# A nanobody against a putative choline kinase from Spiroplasma

Target, the putative choline kinase: MKYKCWKKLALGITNQNYLTNNNLFVRYSLPDTAFYLDHQNEIKVLEALKTTPWTIPIVDYGFEENNFYLVSHYLTNSTTIDANNLTPSLLKEASTLLKNLWAIKIDNDVVFNPKQFLNNFKVKIKTPLVDLTGYEKTIDYQKLATPTKDLVLCHNDLNPGNFLISKNKMYLIDFEYAMYNDRLFDIGSFISETLTKQEDINLWLTFFDLSPQEKEKLAAWINYQNILWIYWATYMYQERQNPIFYDIILAKYQKLKQEGQRF

Starting nanobody, numbered sequentially along its chain: QVKLQESGGGLVQPGGSLRLSCASSVPLFFFYIMGWYRQAPGKQRELVAGIRLSGSTNYADSVKGRFTISRDDAKNTVFLQMNSLTTEDTAVYYCNAERYGSYIRFEYWGQGTQVTVSS

Structure prediction before any mutation:
Amino acid sequence: MKYKCWKKLALGITNQNYLTNNNLFVRYSLPDTAFYLDHQNEIKVLEALKTTPWTIPIVDYGFEENNFYLVSHYLTNSTTIDANNLTPSLLKEASTLLKNLWAIKIDNDVVFNPKQFLNNFKVKIKTPLVDLTGYEKTIDYQKLATPTKDLVLCHNDLNPGNFLISKNKMYLIDFEYAMYNDRLFDIGSFISETLTKQEDINLWLTFFDLSPQEKEKLAAWINYQNILWIYWATYMYQERQNPIFYDIILAKYQKLKQEGQRF
Amino acid sequence: QVKLQESGGGLVQPGGSLRLSCASSVPLFFFYIMGWYRQAPGKQRELVAGIRLSGSTNYADSVKGRFTISRDDAKNTVFLQMNSLTTEDTAVYYCNAERYGSYIRFEYWGQGTQVTVSS
């Protein structure tokens, strides 16, 4: 490897993550993700974000034996958003970061295709672990269609671990899924990955002033995402045999089976 | 707020049994792994038993065959059945839950319940 790794970090579930002896964070992508990640687009996104105060400056990036790597500064003494630290001010700060991201313009943009993206995983799965046939039929791709004028640069993977907090400042990290998409995807991603109480969901939604039609489309995006990430986790379990992916499958499947949160 | 609340601790004679409960303020499927840790005076906190969403369990060698972890998703509660207790089992028992993020493991802890095994 180009960078001398001091410590392999145990926390990354998809990539190999390292800390160097001079306090650099190194992320190596693995070959089994290459069919669904666009690291050339990630480079464009990172270059567009390099002067923003709410992202972590990149030090280096490239390809080693066709595997993408990213190097950034390691933020010491940082925490993340967590279901136990949600406050109105934290939610407002997170909503502001999303609006800042959505305002970024990139030439020659890549656009998210929900049907193609889900199918990329589906065709690679040899052994389904849960029955998604009835749930997949509930995906309304016509409703999800998004006019070009409404497309913005979305993060597309807003789990709470991607919001770092250091010295009372919040940063958005991990842009490997970032591309042009419907902003409602990001709003829904945060709901699905972070929020457990209806009152927190209601507060979150107040920052975006959604119409009734937008709320219906948001529900459709949340339904799509919960199904998508089960297909993703099933593929990853097949390839990696790591029980973490089976845990993710079961957690998201239970969410699909329950009468969900309303908004 | 995610809250984990233990109950069921107390004083018991050697050879006796206790059943610990951990009630969660959120559905158990929010967590990927739940379990019990214990800390005896002057010792480090140690894993006692864990349970995954799949139902798969793991136990410390010192409690295998004597302790059983289980979960009741309808009641949002995890249990530890402790049988054939010895004085070596005296400790504060903590409920723990874990959820994974991209770069971090989220951990949630209860406040603990005292188990004392003595004549």
């Amino acid at each position: 490897m180009k960078y001398k790794c001091w410590k392999k970090l145990a926390l990354g579930i998809t990539n190999q993550n390292y800390l160097t002896n001079n306090n650099l964070f190194v992320r190596y992508s693995l070959p089994d993700t290459a069919f669904y990640l666009d690291h050339q687009n990630e480079i464009k996104v990172l270059e567009a974000l390099k002067t923003t105060p709410w992202t972590i400056p990149i030090v280096d990036y490239g390809f080693e034996e066709n595997n993408f790597y990213l190097v950034s500064h390691y933020l010491t003494n940082s925490t993340t958003i967590d279901a136990n630290n949600l406050t109105p001010s934290l939610l407002k700060e997170a909503s502001t970061l999303l609006k800042n991201l959505w305002a970024i313009k990139i030439d020659n943009d890549v656009v998210f295709n929900p049907k193609q993206f889900l199918n990329n995983f589906k065709v690679k799965i040899k052994t389904p672990l849960v029955d998604l046939t009835g749930y997949e039929k509930t995906i309304d791709y016509q409703k999800l269609a998004t006019p070009t004028k409404d497309l913005v640069l979305c993060h597309n993977d807003l789990n709470p671990g991607n919001f770092l907090i250091s010295k009372n400042k919040m940063y958005l990290i991990d842009f490997e899924y970032a591309m042009y998409n419907d902003r409602l995807f990001d709003i829904g991603s945060f709901i699905s990955e972070t929020l457990t109480k209806q009152e927190d969901i209601n507060l979150w939604l107040t920052f975006f002033d959604l119409s009734p039609q937008e709320k219906e489309k948001l529900a459709a995006w949340i339904n799509y995402q919960n199904i998508l990430w089960i297909y993703w986790a099933t593929y990853m379990y097949q390839e990696r045999q790591n029980p973490i992916f089976y845990d993710i499958i079961l957690a998201k499947y239970q969410k699909l089976k329950q009468e969900g949160q309303r908004f | 707020q995610v809250k984990l609340q233990e109950s069921g601790g107390g004083l018991v004679q050697p050879g006796g049994s206790l059943r610990l409960s951990c009630a969660s303020s959120v559905p158990l499927f929010f967590f990927y792994i739940m379990g019990w840790y214990r800390q005896a005076p002057g010792k480090q906190r140690e894993l006692v038993a864990g349970i995954r969403l799949s139902g798969s369990t793991n136990y410390a060698d010192s409690v295998k065959g004597r302790f059983t972890i289980s979960r009741d998703d309808a009641k949002n509660t995890v249990f530890l059945q402790m049988n054939s207790l010895t004085t070596e089992d005296t400790a504060v028992y903590y409920c723990n839950a874990e959820r994974y993020g991209s770069y971090i493991r989220f951990e949630y802890w209860g406040q603990g319940t005292q188990v004392t095994v003595s004549s």

All structures and binding outcomes here are computed predictions, with no affinity measurements behind them.

## CDR3 and the target's loops

The first trial, G101->A, leaves computed binding essentially unchanged. The CDR3 glycine only grazes the target, whereas alanine rests against target N159 and P160. Meanwhile binder Y103 gains target L11 but loses its packing and hydrogen bond with D174, so the changes may cancel. The starting design stays.

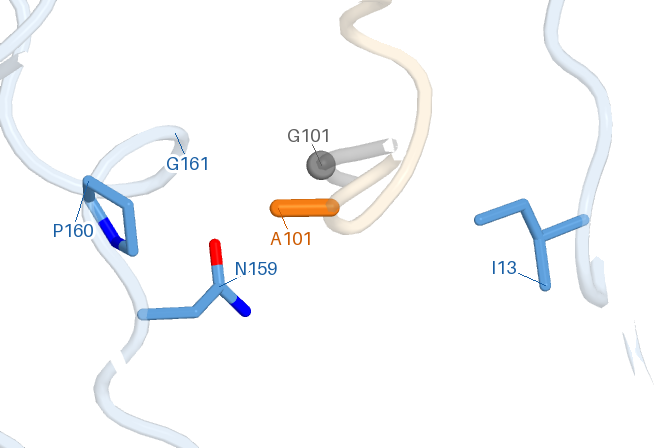
G101->A near target N159 and P160, with the old residue gray, the new one orange and target residues blue. Only one of the repeated predictions is pictured each time, with dashes for its possible hydrogen bonds; the description keeps to bonds found in a majority of the models.

With Y32->F/Y103->A, computed binding falls sharply and no reliable pose emerges. Binder Y32 had lain against target D247, I248 and A251, while Y103 packed against N17, F25, I173 and D174 and hydrogen-bonded to D174. Losing that whole ring seems costlier than losing the Y32 hydroxyl, but the trial cannot separate them.

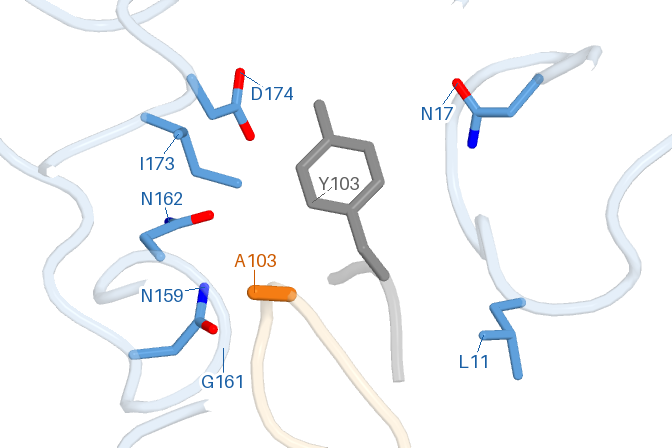
Y103->A laid onto the earlier pose, near target N17, I173 and D174.

F106->D also sends computed binding far down, leaving the nanobody without a dependable placement. The phenylalanine had covered target D82 and P160. Aspartate removes that flat surface and probably brings a negative charge too close to D82.

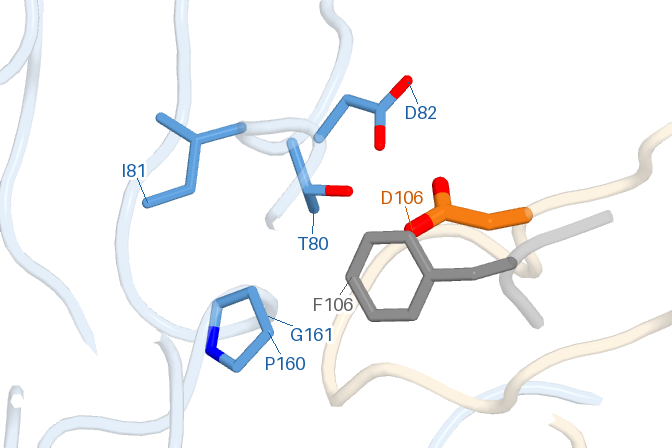
F106->D beside target D82 and P160.

## CDR2 and the helix around target D247

The modelled interface deteriorates severely with R52->I, and the pose becomes uncertain. Arginine had leaned on target P243 and formed a salt bridge with D247. Isoleucine has neither the reach nor the charge, which likely explains the loss.

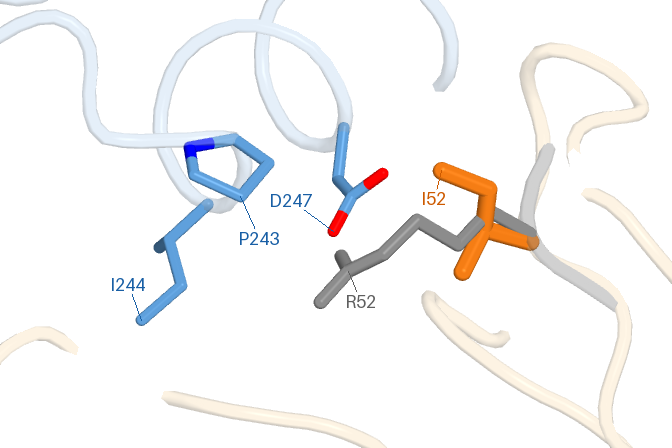
R52->I laid onto the earlier pose, near target P243 and D247.

L53->I improves the modelled interface and gives a new best design so far. Both isomers touch target D247, L250 and A251, so the contacts do not explain the gain. Branching nearer the backbone may suit this helix surface better.

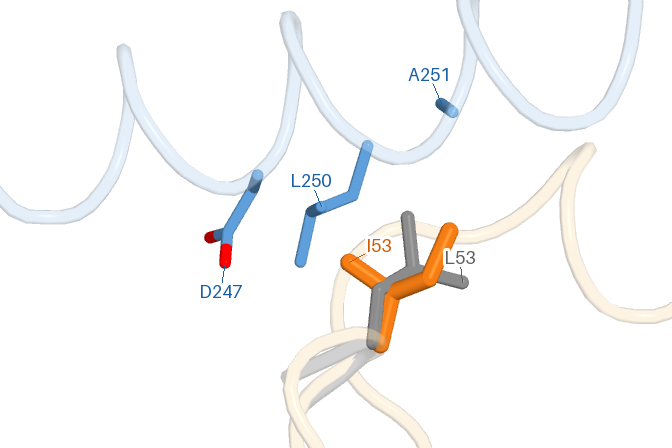
L53->I against target D247, L250 and A251.

## The flanks of the site and the tip of CDR3

Computed binding drops steeply with R99->Y/Y108->N. Position 99 trades a faint contact with target E193 for a hydrogen bond to the A83 backbone. Position 108 gives up its hydrogen bond to target D82 and its packing on D82 and N84, bonding to N84 instead. Elsewhere, binder Y32 and F106 gain contacts while F30 and Y103 lose some. The new hydrogen bonds apparently cannot repay the losses.

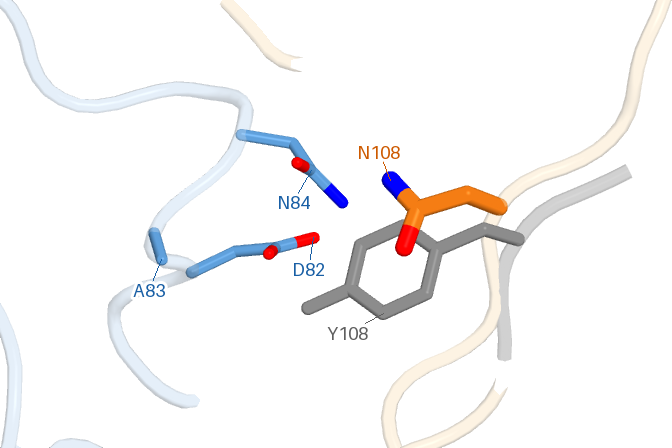
Y108->N beside target D82, A83 and N84.

For F29->S/F106->G, computed binding is far lower and no convincing complex forms. Binder F29 had rested along target Q254, K255 and Q258, whose long side chains offer carbon surface to a ring. F106 had covered target D82 and P160. Either missing ring could be responsible.

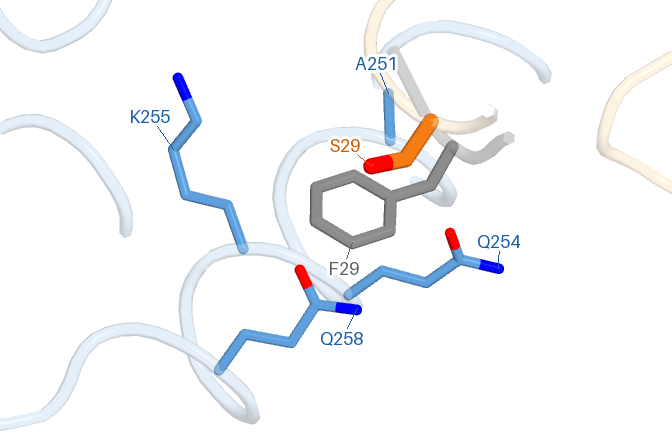
F29->S near target Q254, K255 and Q258.

The modelled interface deteriorates with S102->T/Y103->S. Threonine preserves the hydrogen bond to target N159. Serine at 103, however, merely brushes target L11, G12, G161 and N162, abandoning the tyrosine's site around F25, I173 and D174. That vacancy is the likelier cause, though neither replacement is tested alone.

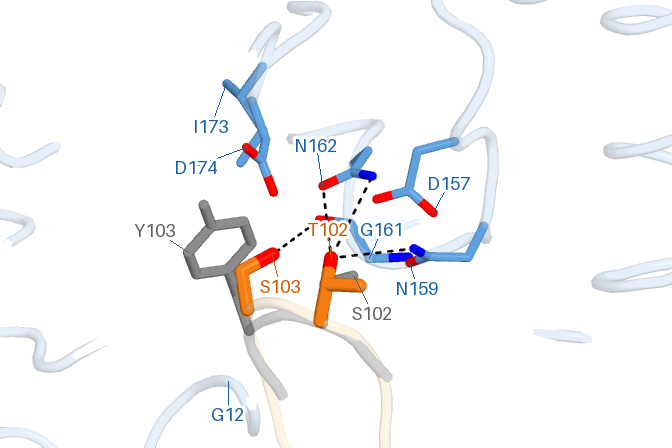
S102->T/Y103->S among target N159, N162, I173 and D174.

## CDR1 and its neighbours along the helix

Computed binding goes up with F29->Y/I104->V, and both replacements are carried forward. Tyrosine keeps the ring against target Q254, K255 and Q258, with a hydroxyl that should suit these polar surroundings. Valine, like isoleucine, only skims target L11, T80 and G161. Binder Y100 also picks up packing and a hydrogen bond with target D247, but the gain cannot be assigned to one change.

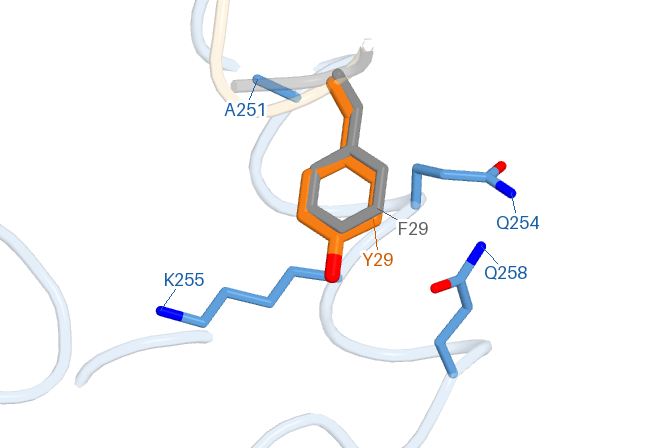
F29->Y along target Q254, K255 and Q258.

Y32->W/Y100->F brings computed binding down. The bulkier ring at 32 keeps target D247 and I248 but exchanges A251 for I244. Phenylalanine at 100 retains target I244 and, lacking a hydroxyl, lets go of D247. A new hydrogen bond from binder R99 to the target E193 backbone apparently does not compensate.

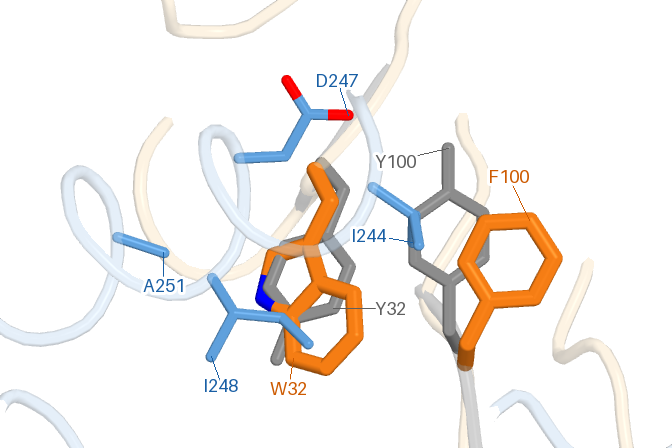
Y32->W/Y100->F against target I244, D247, I248 and A251.

With Y29->E/I53->V, the modelled interface deteriorates badly and has no trustworthy pose. Glutamate might be expected to pair with target K255, but it removes the ring lying along Q254, K255 and Q258. Valine also shortens the side chain facing target D247, L250 and A251. Both losses could contribute.

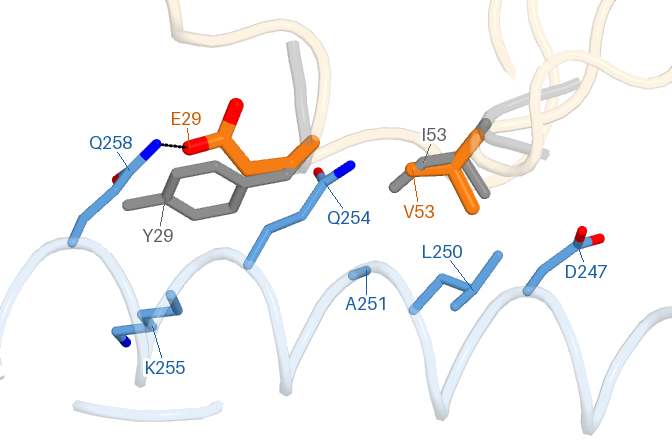
Y29->E/I53->V near target L250, A251, K255 and Q258.

S54->F/Y103->W causes a large fall in computed binding. Phenylalanine extends the serine's contact with target Y246 to D247 and L250. Tryptophan keeps target I173 and hydrogen-bonds to N162, but loses N17, F25 and D174. The larger ring may fit the tyrosine's site poorly, although crowding at 54 is also possible.

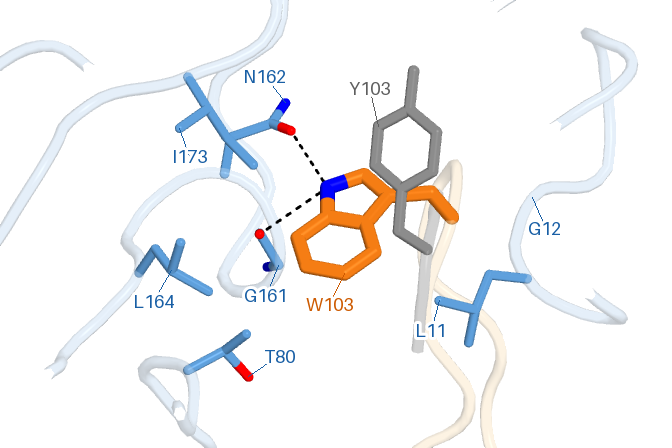
Y103->W near target N162 and I173.

Computed binding goes down with I53->L, which restores the original residue. Leucine holds target L250 and A251 but loses D247, and binder Y100 also loses its packing and hydrogen bond there. Isoleucine is thus favored in both backgrounds and stays.

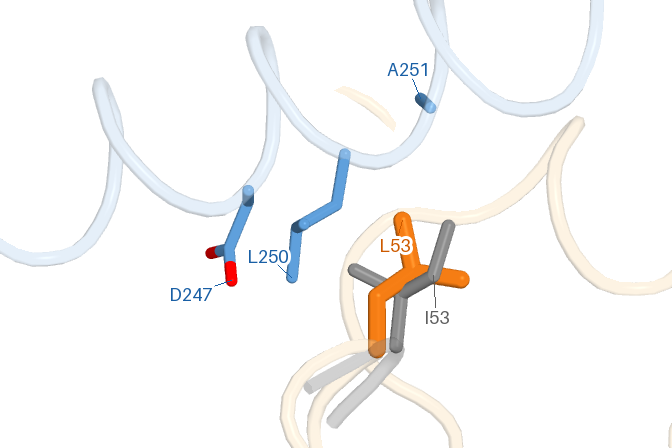
I53->L against target D247, L250 and A251.

## Aromatic contacts in CDR1 and CDR3

The modelled interface improves with F30->W/G101->A, making this the best design so far. Tryptophan keeps target T196 and exchanges A83 for T194, plausibly covering more of that loop. Alanine settles against target N159, while binder Y100 loses its packing on D247. G101->A alone was neutral earlier, which points toward the tryptophan, but that was in a different background.

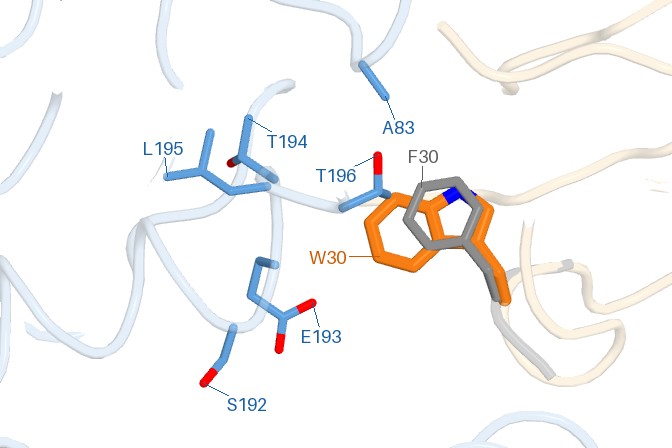
F30->W near target A83, T194 and T196.

F106->Y makes no appreciable difference to computed binding, so phenylalanine stays. The ring still covers target D82 and P160, and the tyrosine adds hydrogen bonds to T80 and the backbones of I81 and G161. Binder A101 gains target P160, but S102 loses its bond to N159. That loss, or the cost of stripping water from the hydroxyl, may offset the additions.

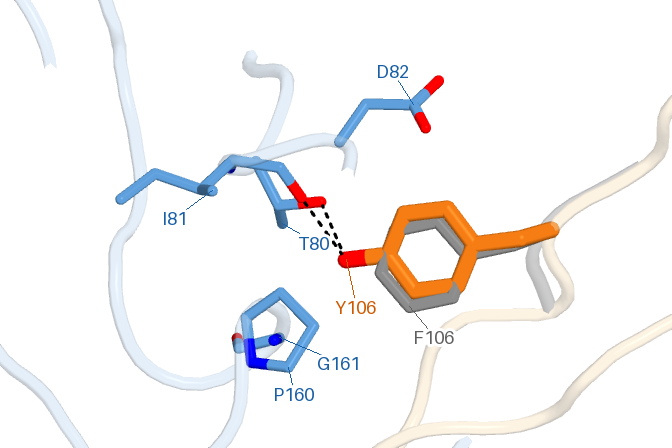
F106->Y among target T80, I81, D82, P160 and G161.

Y29->T/W30->F lowers computed binding. In the best design so far, Y29 lies along target Q254, K255 and Q258 and hydrogen-bonds to E259, whereas threonine reaches only Q254. Phenylalanine at 30 returns from target T194 to A83, keeping T196. Although binder Y108 gains packing on target D82, smaller side chains seem to serve this part of CDR1 less well.

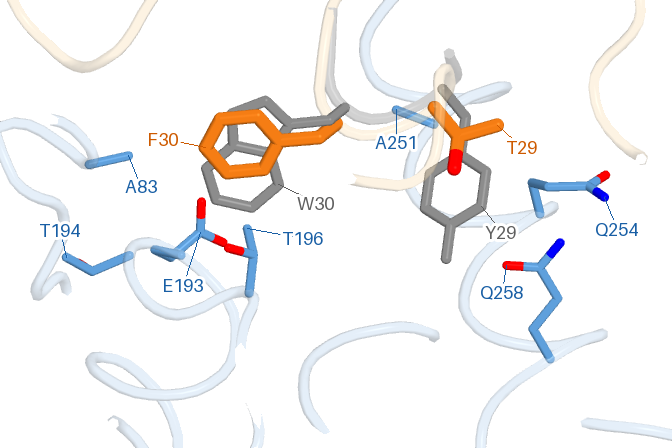
Y29->T/W30->F near target A83, T194, T196 and Q254.

Computed binding plunges with Y29->E/Y100->I, leaving no credible pose. Glutamate removes the ring from the target helix and could repel E259, the tyrosine's hydrogen-bond partner. Isoleucine replaces the ring that rested on target I244. Both trials containing Y29->E fare very poorly, but neither isolates it.

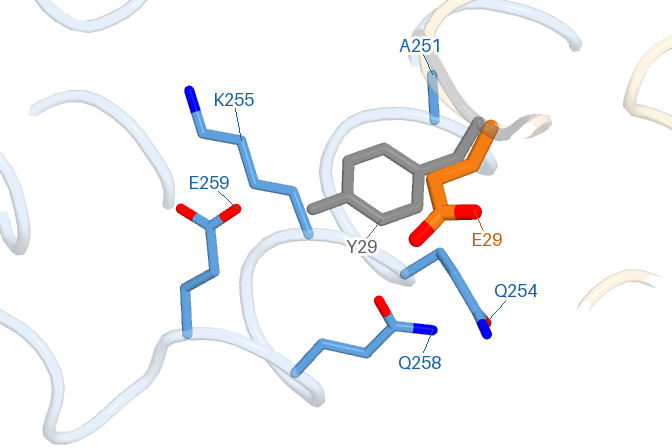
Y29->E laid onto the earlier pose, near target K255, Q258 and E259.

## What the target wants from a binder

The best design overall carries F29->Y/F30->W/L53->I/G101->A/I104->V. Its computed binding is far above that of the start, and its interface is confidently modelled.

Final sequence: QVKLQESGGGLVQPGGSLRLSCASSVPLYWFYIMGWYRQAPGKQRELVAGIRISGSTNYADSVKGRFTISRDDAKNTVFLQMNSLTTEDTAVYYCNAERYASYVRFEYWGQGTQVTVSS

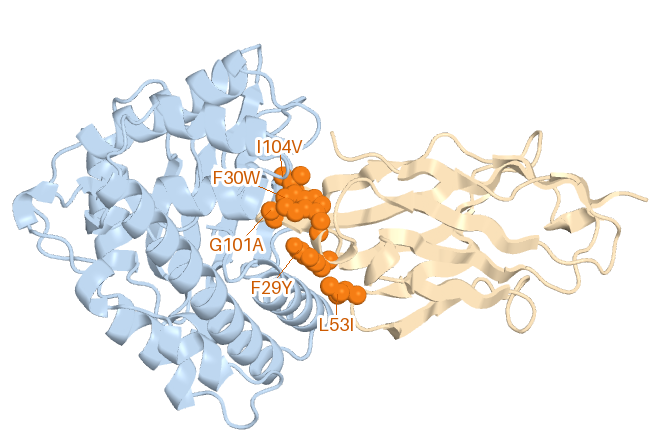
The final complex, with the target pale blue, the binder pale orange and side chains that differ from the start as orange spheres.

Along the target helix from P243 to E259, the predictions favor binder R52 for its salt bridge to D247 and isoleucine over leucine at 53, against L250 and A251. Single replacements support both choices. Paired replacements suggest keeping tyrosines at 32 and 100 near target I244 to A251, a ring at 29 along Q254 to Q258, and tryptophan at 30 over T194 and T196.

In CDR3, the predictions favor phenylalanine or tyrosine at 106 over target D82 and P160. They also point to tyrosine at 103, since every variant that shrinks or enlarges it fares worse, though always alongside another replacement. The best design retains a small hydrogen-bonding residue at 102 for target N159, R99 for E193 and Y108 for D82.

The models argue against aspartate at 106, losing the arginine at 52 and, less certainly, glutamate at 29 or small side chains in place of the interface rings. Extra bulk or hydrogen bonds do not reliably help. The predicted gains come from conservative replacements that keep the existing rings and salt bridges in place.